Designing a minibinder against a Mucilaginibacter peptidase M15C domain-containing protein

Target sequence: MNTPNGYQEINALFGNPANPDGSENKAWVHAHIQLVKPPAGWKLYYQGDSGSLTPYPGLQMHVLLAPVFTTVMNEIWAYVAGQLKNPGDDDVRAWLHQYRLDITAGCFNFRPSSGDHTKLSLHSYGIAIDWDPLHNPHKKPLTKTLPDWWYAIWQKHGFSDGRHFKTPDPMHVQFATGA

Starting binder sequence: QRSRRNRANFFRLADFLLSEGVDEASAREIVRSRMRRNNDDDDDDEEEDEREIQRLMDEAKAALRAR

Co-folded model of the target and the binder:
């Protein structure tokens, strides 16, 4: 599956989540969005405004994205395991947790793009994922990011990230360019 | 107005969280955070948002019981 560039190619590959009037196409959502559990070993968390962490059961995601998401998550796990001496799963989870690599704000979210309200956020397609927004804020200037090796694993598998957006969005990875 | 257009999105999230066994207080925090991320309007009414969250939780709990 090749990474689409721009909304015409995105719609051709993933379908269009919006009706002609701009509302959510519920039939499209039912057909294309599925719950994706993280791969074995992973535990994901959502961090609320209070700072509390809630176990996050899985991501609602486009059906076509699930295999590549799983591949990326397994490669991140393997990278972290490689940083450790003879790790068990608890050791890898503790490292991921220490570096806040296990905090997500979700995937599917039907809404306009914050940068251009005439266009859909790629979260509307279930092809974009936000990671640790508290420490990787969507704002100018770009000040805090996740590690470079983490982005490199996503990019290896056809994702791009929001560090280069007009308003930088370092939490954001997406399976598209030009949007 | 915008939060009304996005109501199905917030209900889907609430229903998902409760059905997966997330406790109500945690689910409310997650829905609240999603509502704030979807709103780019500085004129947000926090009290109205909390009432909407309560209605969403009540509806999601009722839907879960009906299943």
């Amino acid at each position: 599956m090749n990474t689409p560039n721009g909304y015409q190619e995105i719609n051709a590959l993933f379908g269009n989540p919006a009706n002609p009037d701009g509302s959510e196409n519920k039939a499209w959502v039912h057909a294309h969005i599925q719950l994706v559990k993280p791969p074995a070993g992973w535990k994901l968390y959502y961090q609320g405004d209070s700072g509390s962490l809630t176990p996050y059961p899985g991501l609602q995601m486009h059906v076509l994205l699930a295999p590549v998401f799983t591949t990326v998550m397994n490669e991140i796990w393997a990278y972290v395991a490689g940083q450790l001496k003879n790790p068990g799963d608890d050791d890898v989870r503790a490292w991921l947790h220490q570096y806040r690599l296990d905090i997500t704000a979700g995937c599917f979210n039907f809404r306009p793009s914050s940068g251009d309200h005439t266009k859909l956020s790629l979260h509307s397609y279930g092809i974009a994922i936000d990671w640790d927004p508290l420490h990787n804020p969507h704002k100018k200037p770009l000040t805090k990011t996740l590690p470079d090796w983490w982005y490199a694993i996503w990019q290896k598998h056809g994702f791009s990230d929001g560090r280069h957006f007009k308003t930088p969005d370092p939490m954001h990875v997406q399976f598209a360019t030009g949007a | 107005q915008r939060s009304r257009r996005n109501r199905a999105n917030f209900f889907r999230l609430a229903d998902f969280l409760l059905s997966e066994g997330v406790d109500e207080a945690s689910a409310r925090e997650i829905v609240r955070s999603r509502m704030r991320r979807n709103n780019d309007d500085d004129d947000d009414d926090e009290e109205e948002d909390e009432r909407e969250i309560q209605r969403l939780m009540d509806e999601a709990k009722a839907a879960l019981r009906a299943r």

None of these binders has been made or tested, and every structure and binding effect described here is a prediction.

1. Q: What does E29Q do to the starting binder, our first template?

A: It is predicted to impair binding, and the template stays. E29, on the binder's second helix, hydrogen-bonds to the target's S50. Glutamine is similar in size but uncharged, so the carboxylate may matter. The mutant cannot be placed reliably on the target, leaving its contacts unknown.

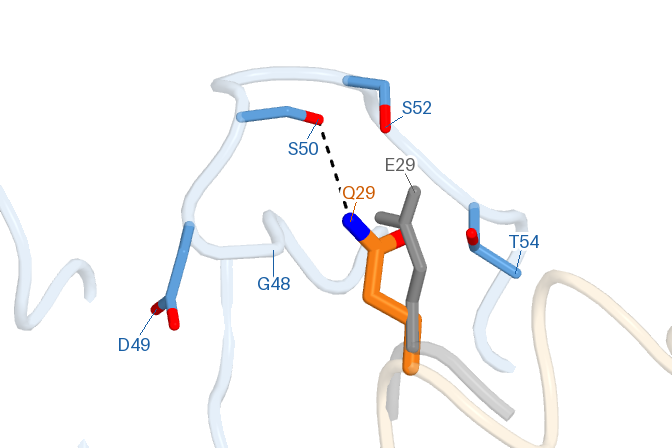
E29Q near the target's D49, S50 and T54, with the old side chain in gray, the new one in orange and target residues in blue. Only one of the repeated predictions is pictured each time, with dashes for its possible hydrogen bonds; the discussion ignores those that don't recur across predictions.

2. Q: How does the charge reversal R36E fare?

A: It comes out behind in the prediction and is dropped. R36, on the second helix, forms a salt bridge with the target's D49. Glutamate would replace that attraction with repulsion, a plausible cause, although the mutant has no dependable binding pose to confirm it.

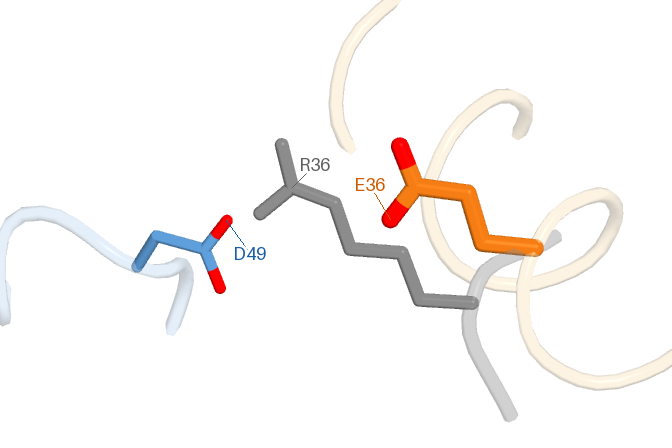
R36E beside the target's D49.

3. Q: What happens with R12K+E29A?

A: Computed binding goes down, and neither mutation is kept. R12, on the binder's first helix, pairs with the target's E24 and rests against its V29. Lysine keeps the charge but has fewer hydrogen-bonding options, while alanine at 29 cannot hydrogen-bond to the target's S50. The mutant's placement is uncertain, and either mutation could be responsible.

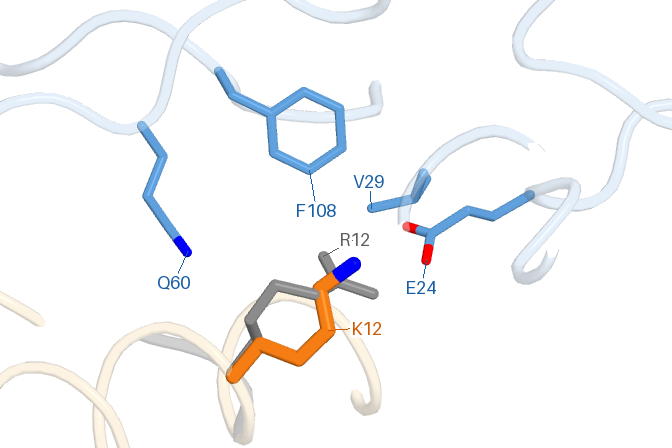
R12K, with the mutant laid onto the earlier design's pose, near the target's E24, V29, Q60 and F108.

4. Q: What is the effect of S26L?

A: The mutant is predicted to bind more weakly, so the template is unchanged. S26, on the second helix, lies against the target's T54 and hydrogen-bonds to it. No trustworthy pose emerges with leucine, whose larger side chain may be hard to fit so close to the target.

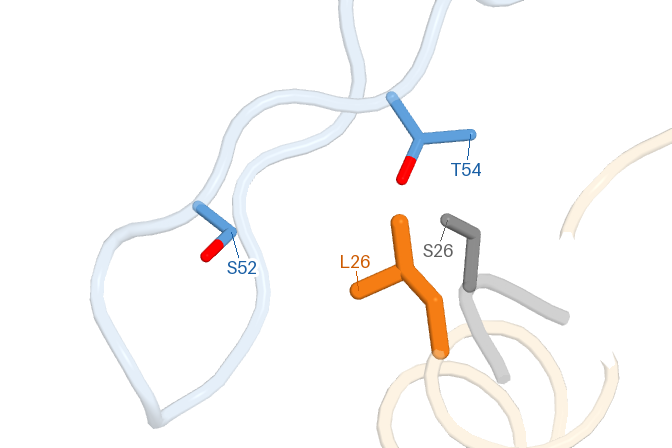
S26L near the target's S52 and T54.

5. Q: How does R34Q compare with the template?

A: It is predicted to improve binding and becomes the new template. R34, on the second helix, only leans against the target's N109. Q34 hydrogen-bonds to that residue and to the backbone of the target's A105. A shorter, neutral amide that both donates and accepts hydrogen bonds seems better matched to this polar spot.

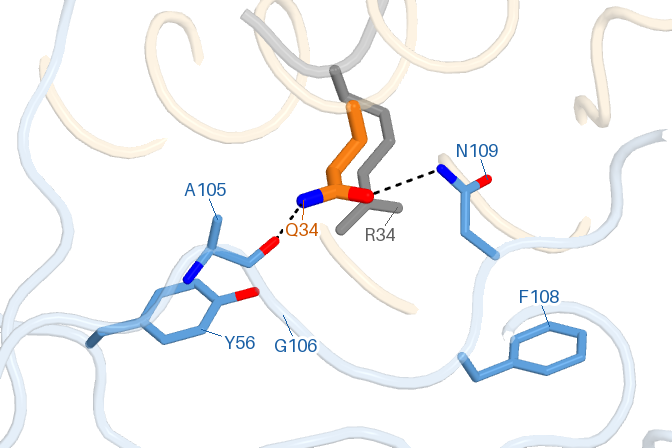
R34Q among the target's Y56, A105, G106, F108 and N109.

6. Q: What does lengthening a side chain with N9Q do?

A: Computed binding is about the same, and the template stays. N9, on the first helix, touches the target's F108 and hydrogen-bonds to its N109. Q9 instead lies against the target's F110 and bonds to its backbone. Elsewhere, the binder's D40 leaves the target's H117, and the binder's R37 moves away from the like-charged target residue R111. The gains and losses may simply cancel.

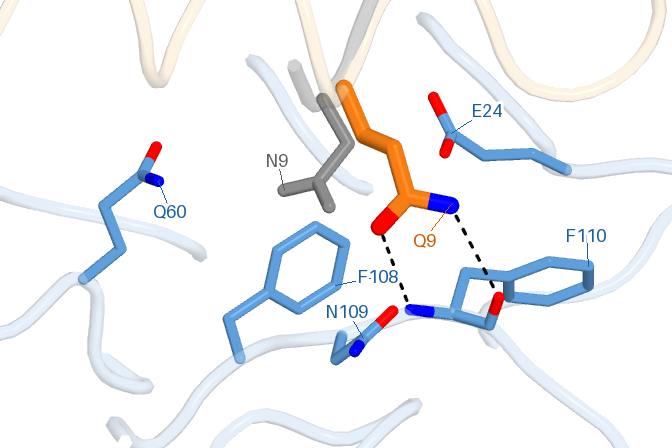
N9Q near the target's F108, N109 and F110.

7. Q: And S26G?

A: This mutant is predicted to bind much more tightly and takes over as the template. S26 rests on the target's T54, which glycine only grazes. The binder also loses hydrogen bonds from N9 to the target's N109 and from S33 to its Y46, along with L17's contact with the target's Y56. These losses do not explain the gain. Taken with S26L, the result suggests that less bulk here lets the helix settle better.

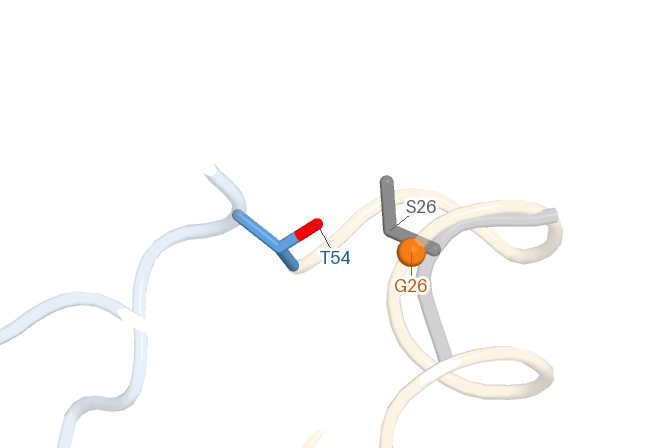
S26G beside the target's T54.

8. Q: What comes of R12S+E20W, both on the first helix?

A: The pair is predicted to destabilize the complex greatly and is discarded. In this template R12 hydrogen-bonds to the backbone of the target's I33, whereas serine merely brushes the target's Q60. W20 covers the target's L35, K37 and P57 but gives up E20's salt bridge to K37. The binder's N9 regains its bond to the target's N109, while L17 loses the target's P57. Removing either charged side chain could account for the drop.

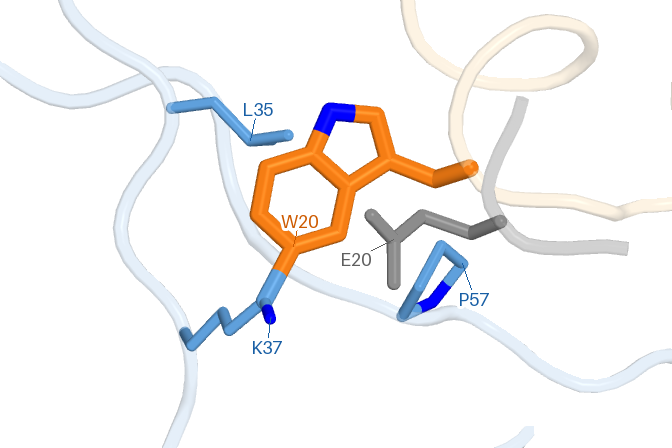
E20W near the target's L35, K37 and P57.

9. Q: What does A8S do?

A: It leaves predicted binding essentially unchanged and is not adopted. Neither alanine nor serine at this first-helix position makes a lasting contact with the target, so the added hydroxyl appears to have no partner.

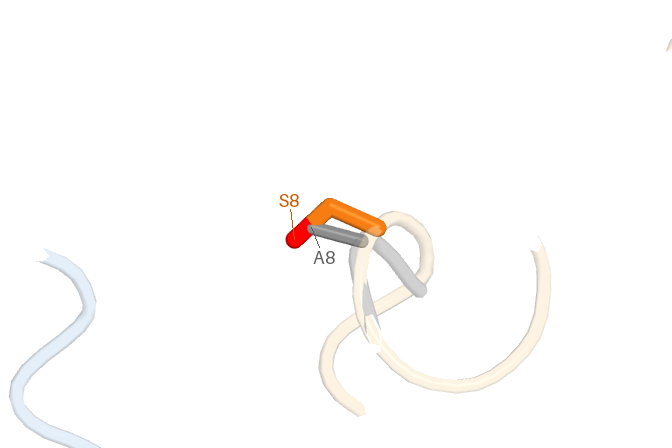
A8S, with no target residue close enough to be drawn.

10. Q: How does R5K+R37N perform?

A: It comes out about level in the prediction, so the template stands. On the first helix, R5 and K5 both only skim the target around S23 and E24. On the second, R37 forms a salt bridge with the target's D130 but also presses against its positively charged R111. N37 gives up both, making only faint contact with the target's N109 and R111. Losing an attraction and a repulsion together may explain the tie.

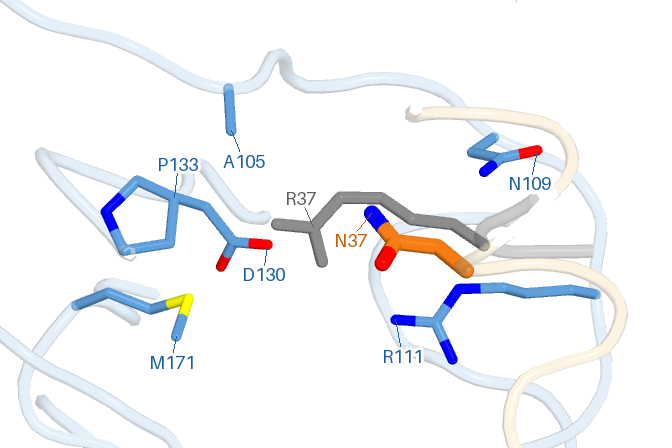
R37N near the target's N109, R111, D130 and P133.

11. Q: What about N9K+G26S?

A: Computed binding falls steeply, and the mutant is set aside. In the template, N9 sits against the target's F108 and G26 lies just off its T54. The mutant has no reliable pose. Restoring serine undoes the large predicted gain from S26G and could be enough to explain this, so the effect of lysine at 9 remains unclear.

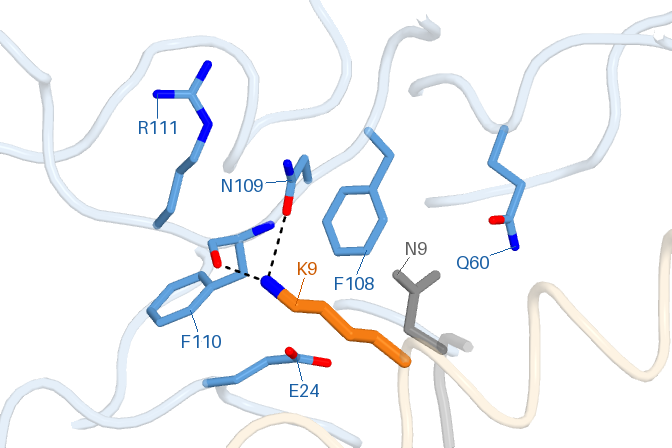
N9K near the target's E24, F108, N109, F110 and R111.

12. Q: What is the result of R12I+V22A?

A: The mutant is predicted to bind far more weakly and is not kept. Isoleucine cannot make R12's hydrogen bond to the backbone of the target's I33 and scarcely reaches the target's Q60. V22, in the loop between the binder's first two helices, rests on the target's P57, while alanine just grazes its P55. The binder's N38 gains a bond to the backbone of the target's F110, but both mutated positions lose contact, and either may be to blame.

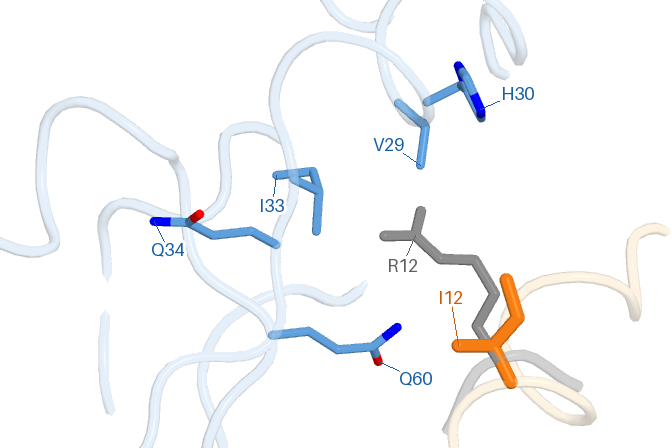
R12I near the target's V29, I33 and Q60.

13. Q: What happens with A8S+N9Q?

A: Together they are predicted to stabilize the complex, and both enter the template. S8 now hydrogen-bonds to the target's E24, while Q9 shifts from the target's F108 to F110, touching it and bonding to its backbone. The binder's R12 trades the target's I33 backbone for a salt bridge with E24. The binder's N38 also bonds to the F110 backbone as its N6 lets go, and its E29 leaves the target's Y46. Each mutation was neutral alone, N9Q on an earlier template, so they may cooperate in repositioning the first helix.

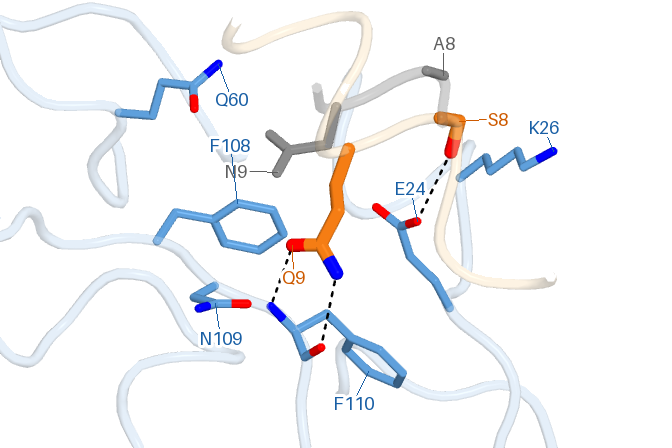
A8S and N9Q near the target's E24, F108, N109 and F110.

14. Q: How does S33D change things?

A: Predicted binding hardly moves, and the template is retained. S33, on the second helix, lies against the target's Y46. Aspartate keeps that contact and adds a hydrogen bond to the tyrosine, but it brings a negative charge near the target's D49. The repulsion may offset the new bond.

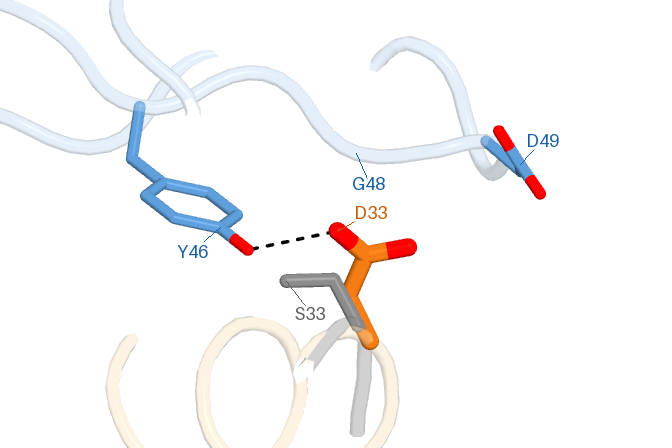
S33D near the target's Y46, G48 and D49.

15. Q: Where does R12V+L17Y land?

A: Far behind in the prediction, so neither mutation is carried forward. Valine loses R12's salt bridge to the target's E24. Y17, on the first helix, keeps L17's contact with the target's P57, adds Y56 and hydrogen-bonds to the G58 backbone. The binder's L13 and F16 gain contacts too, but its Q9 slips from the target's F110 to F108, and its E29 loses the target's S50. Every mutant lacking R12 has a poorer prediction, which points to the arginine, although each carries a second mutation.

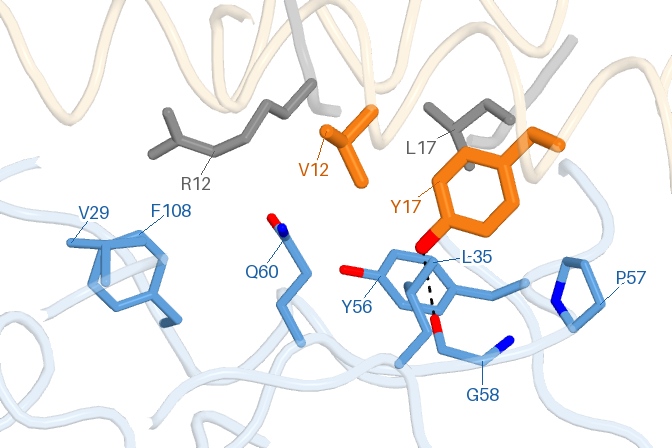
R12V and L17Y near the target's L35, Y56, P57, G58 and Q60.

16. Q: What does I30K do?

A: It is predicted to impair binding severely, and the template keeps isoleucine. I30, on the second helix, nestles among the target's Y46, T54 and Y56. No convincing pose is found for the mutant. Burying lysine's charge in this largely aromatic patch is probably costly.

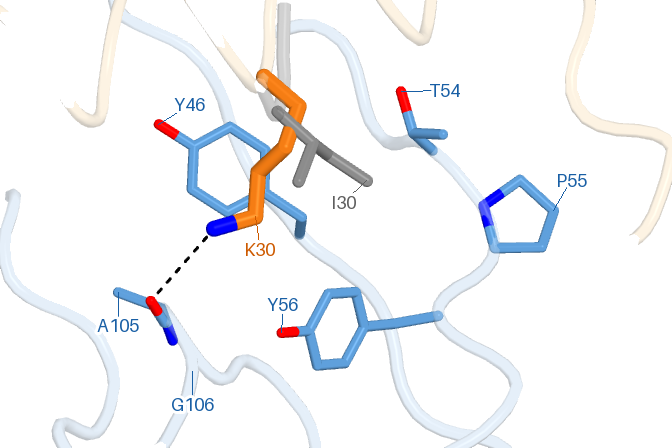
I30K among the target's Y46, T54 and Y56.

17. Q: And I30R, at the same position?

A: Computed binding again drops sharply, leaving the template in place. Arginine still touches the target's Y46 and Y56 and hydrogen-bonds to Y56 and the A105 backbone, but it loses T54. The binder's Q34 gives up its own bond to A105, while L17 and E29 lose the target's P57 and S50, respectively. With I30K, this suggests the site suits a compact hydrophobic residue better than a long, charged one, even one that finds hydrogen bonds.

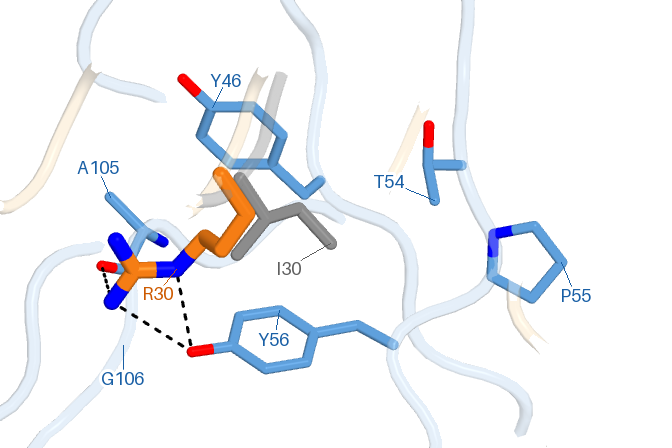
I30R among the target's Y46, T54, Y56 and A105.

18. Q: How does F16I+S33D fare?

A: It comes out ahead in the prediction and becomes the template. F16, on the first helix, lies over the target's L35, P57 and G58, while I16 contacts L35 and Q60. D33 hydrogen-bonds to the target's Y46 and D49 backbone and touches its G48, though it remains near D49's charge. The binder's L17 now reaches the target's Y56, E20 reaches L35, and Q34 bonds to Y46. Since S33D alone was neutral on the same template, F16I seems to make the difference, by itself or with D33, perhaps because a smaller side chain lets its neighbors approach.

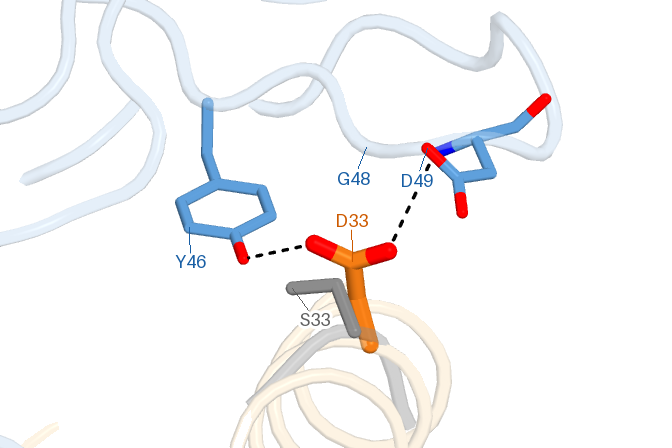
S33D beside the target's Y46, G48 and D49.

The best design overall is this last template, A8S+N9Q+F16I+S26G+S33D+R34Q. It has a confidently modelled interface and is predicted to bind much more tightly than the starting binder.

Final binder sequence: QRSRRNRSQFFRLADILLSEGVDEAGAREIVRDQMRRNNDDDDDDEEEDEREIQRLMDEAKAALRAR

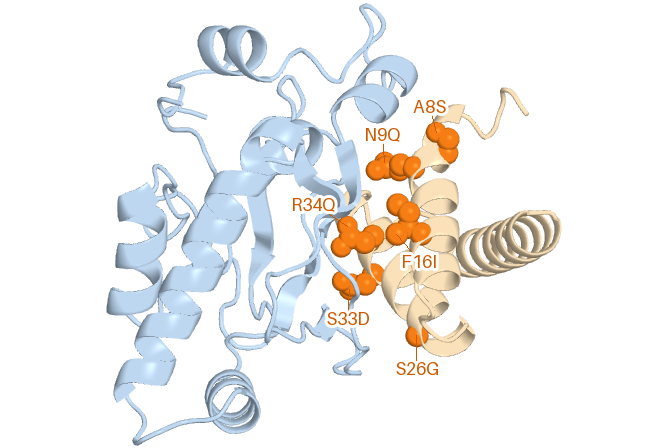
The whole final complex, with the target in pale blue, the binder in pale orange and the side chains that differ from the start as orange spheres.

For this target, the predictions favor a hydrophobic center with polar contacts around it. The binder's I30 fits among the target's Y46, T54 and Y56, while its I16, L17 and V22 cover the target's L35, Y56 and P57. Glycine is the preferred residue of those tried at binder position 26, facing the target's T54.

Around that center, the predictions favor neutral amides at binder positions 9, 34 and 38, which hydrogen-bond to the target's N109 and to its backbone at A105 and F110. The binder's S8 and R12 share the target's E24, its E20 pairs with the target's K37, and its E29 bonds to the target's S50. Binder positions 33 and 37 look more tolerant, accepting serine or aspartate and arginine or asparagine, respectively.

The predictions argue against a long, positive side chain at binder position 30, bulk at 26, glutamine at 29 and a negative charge at 36 near the target's D49. They also favor keeping R12, E20 and V22, though the evidence there comes only from double mutants.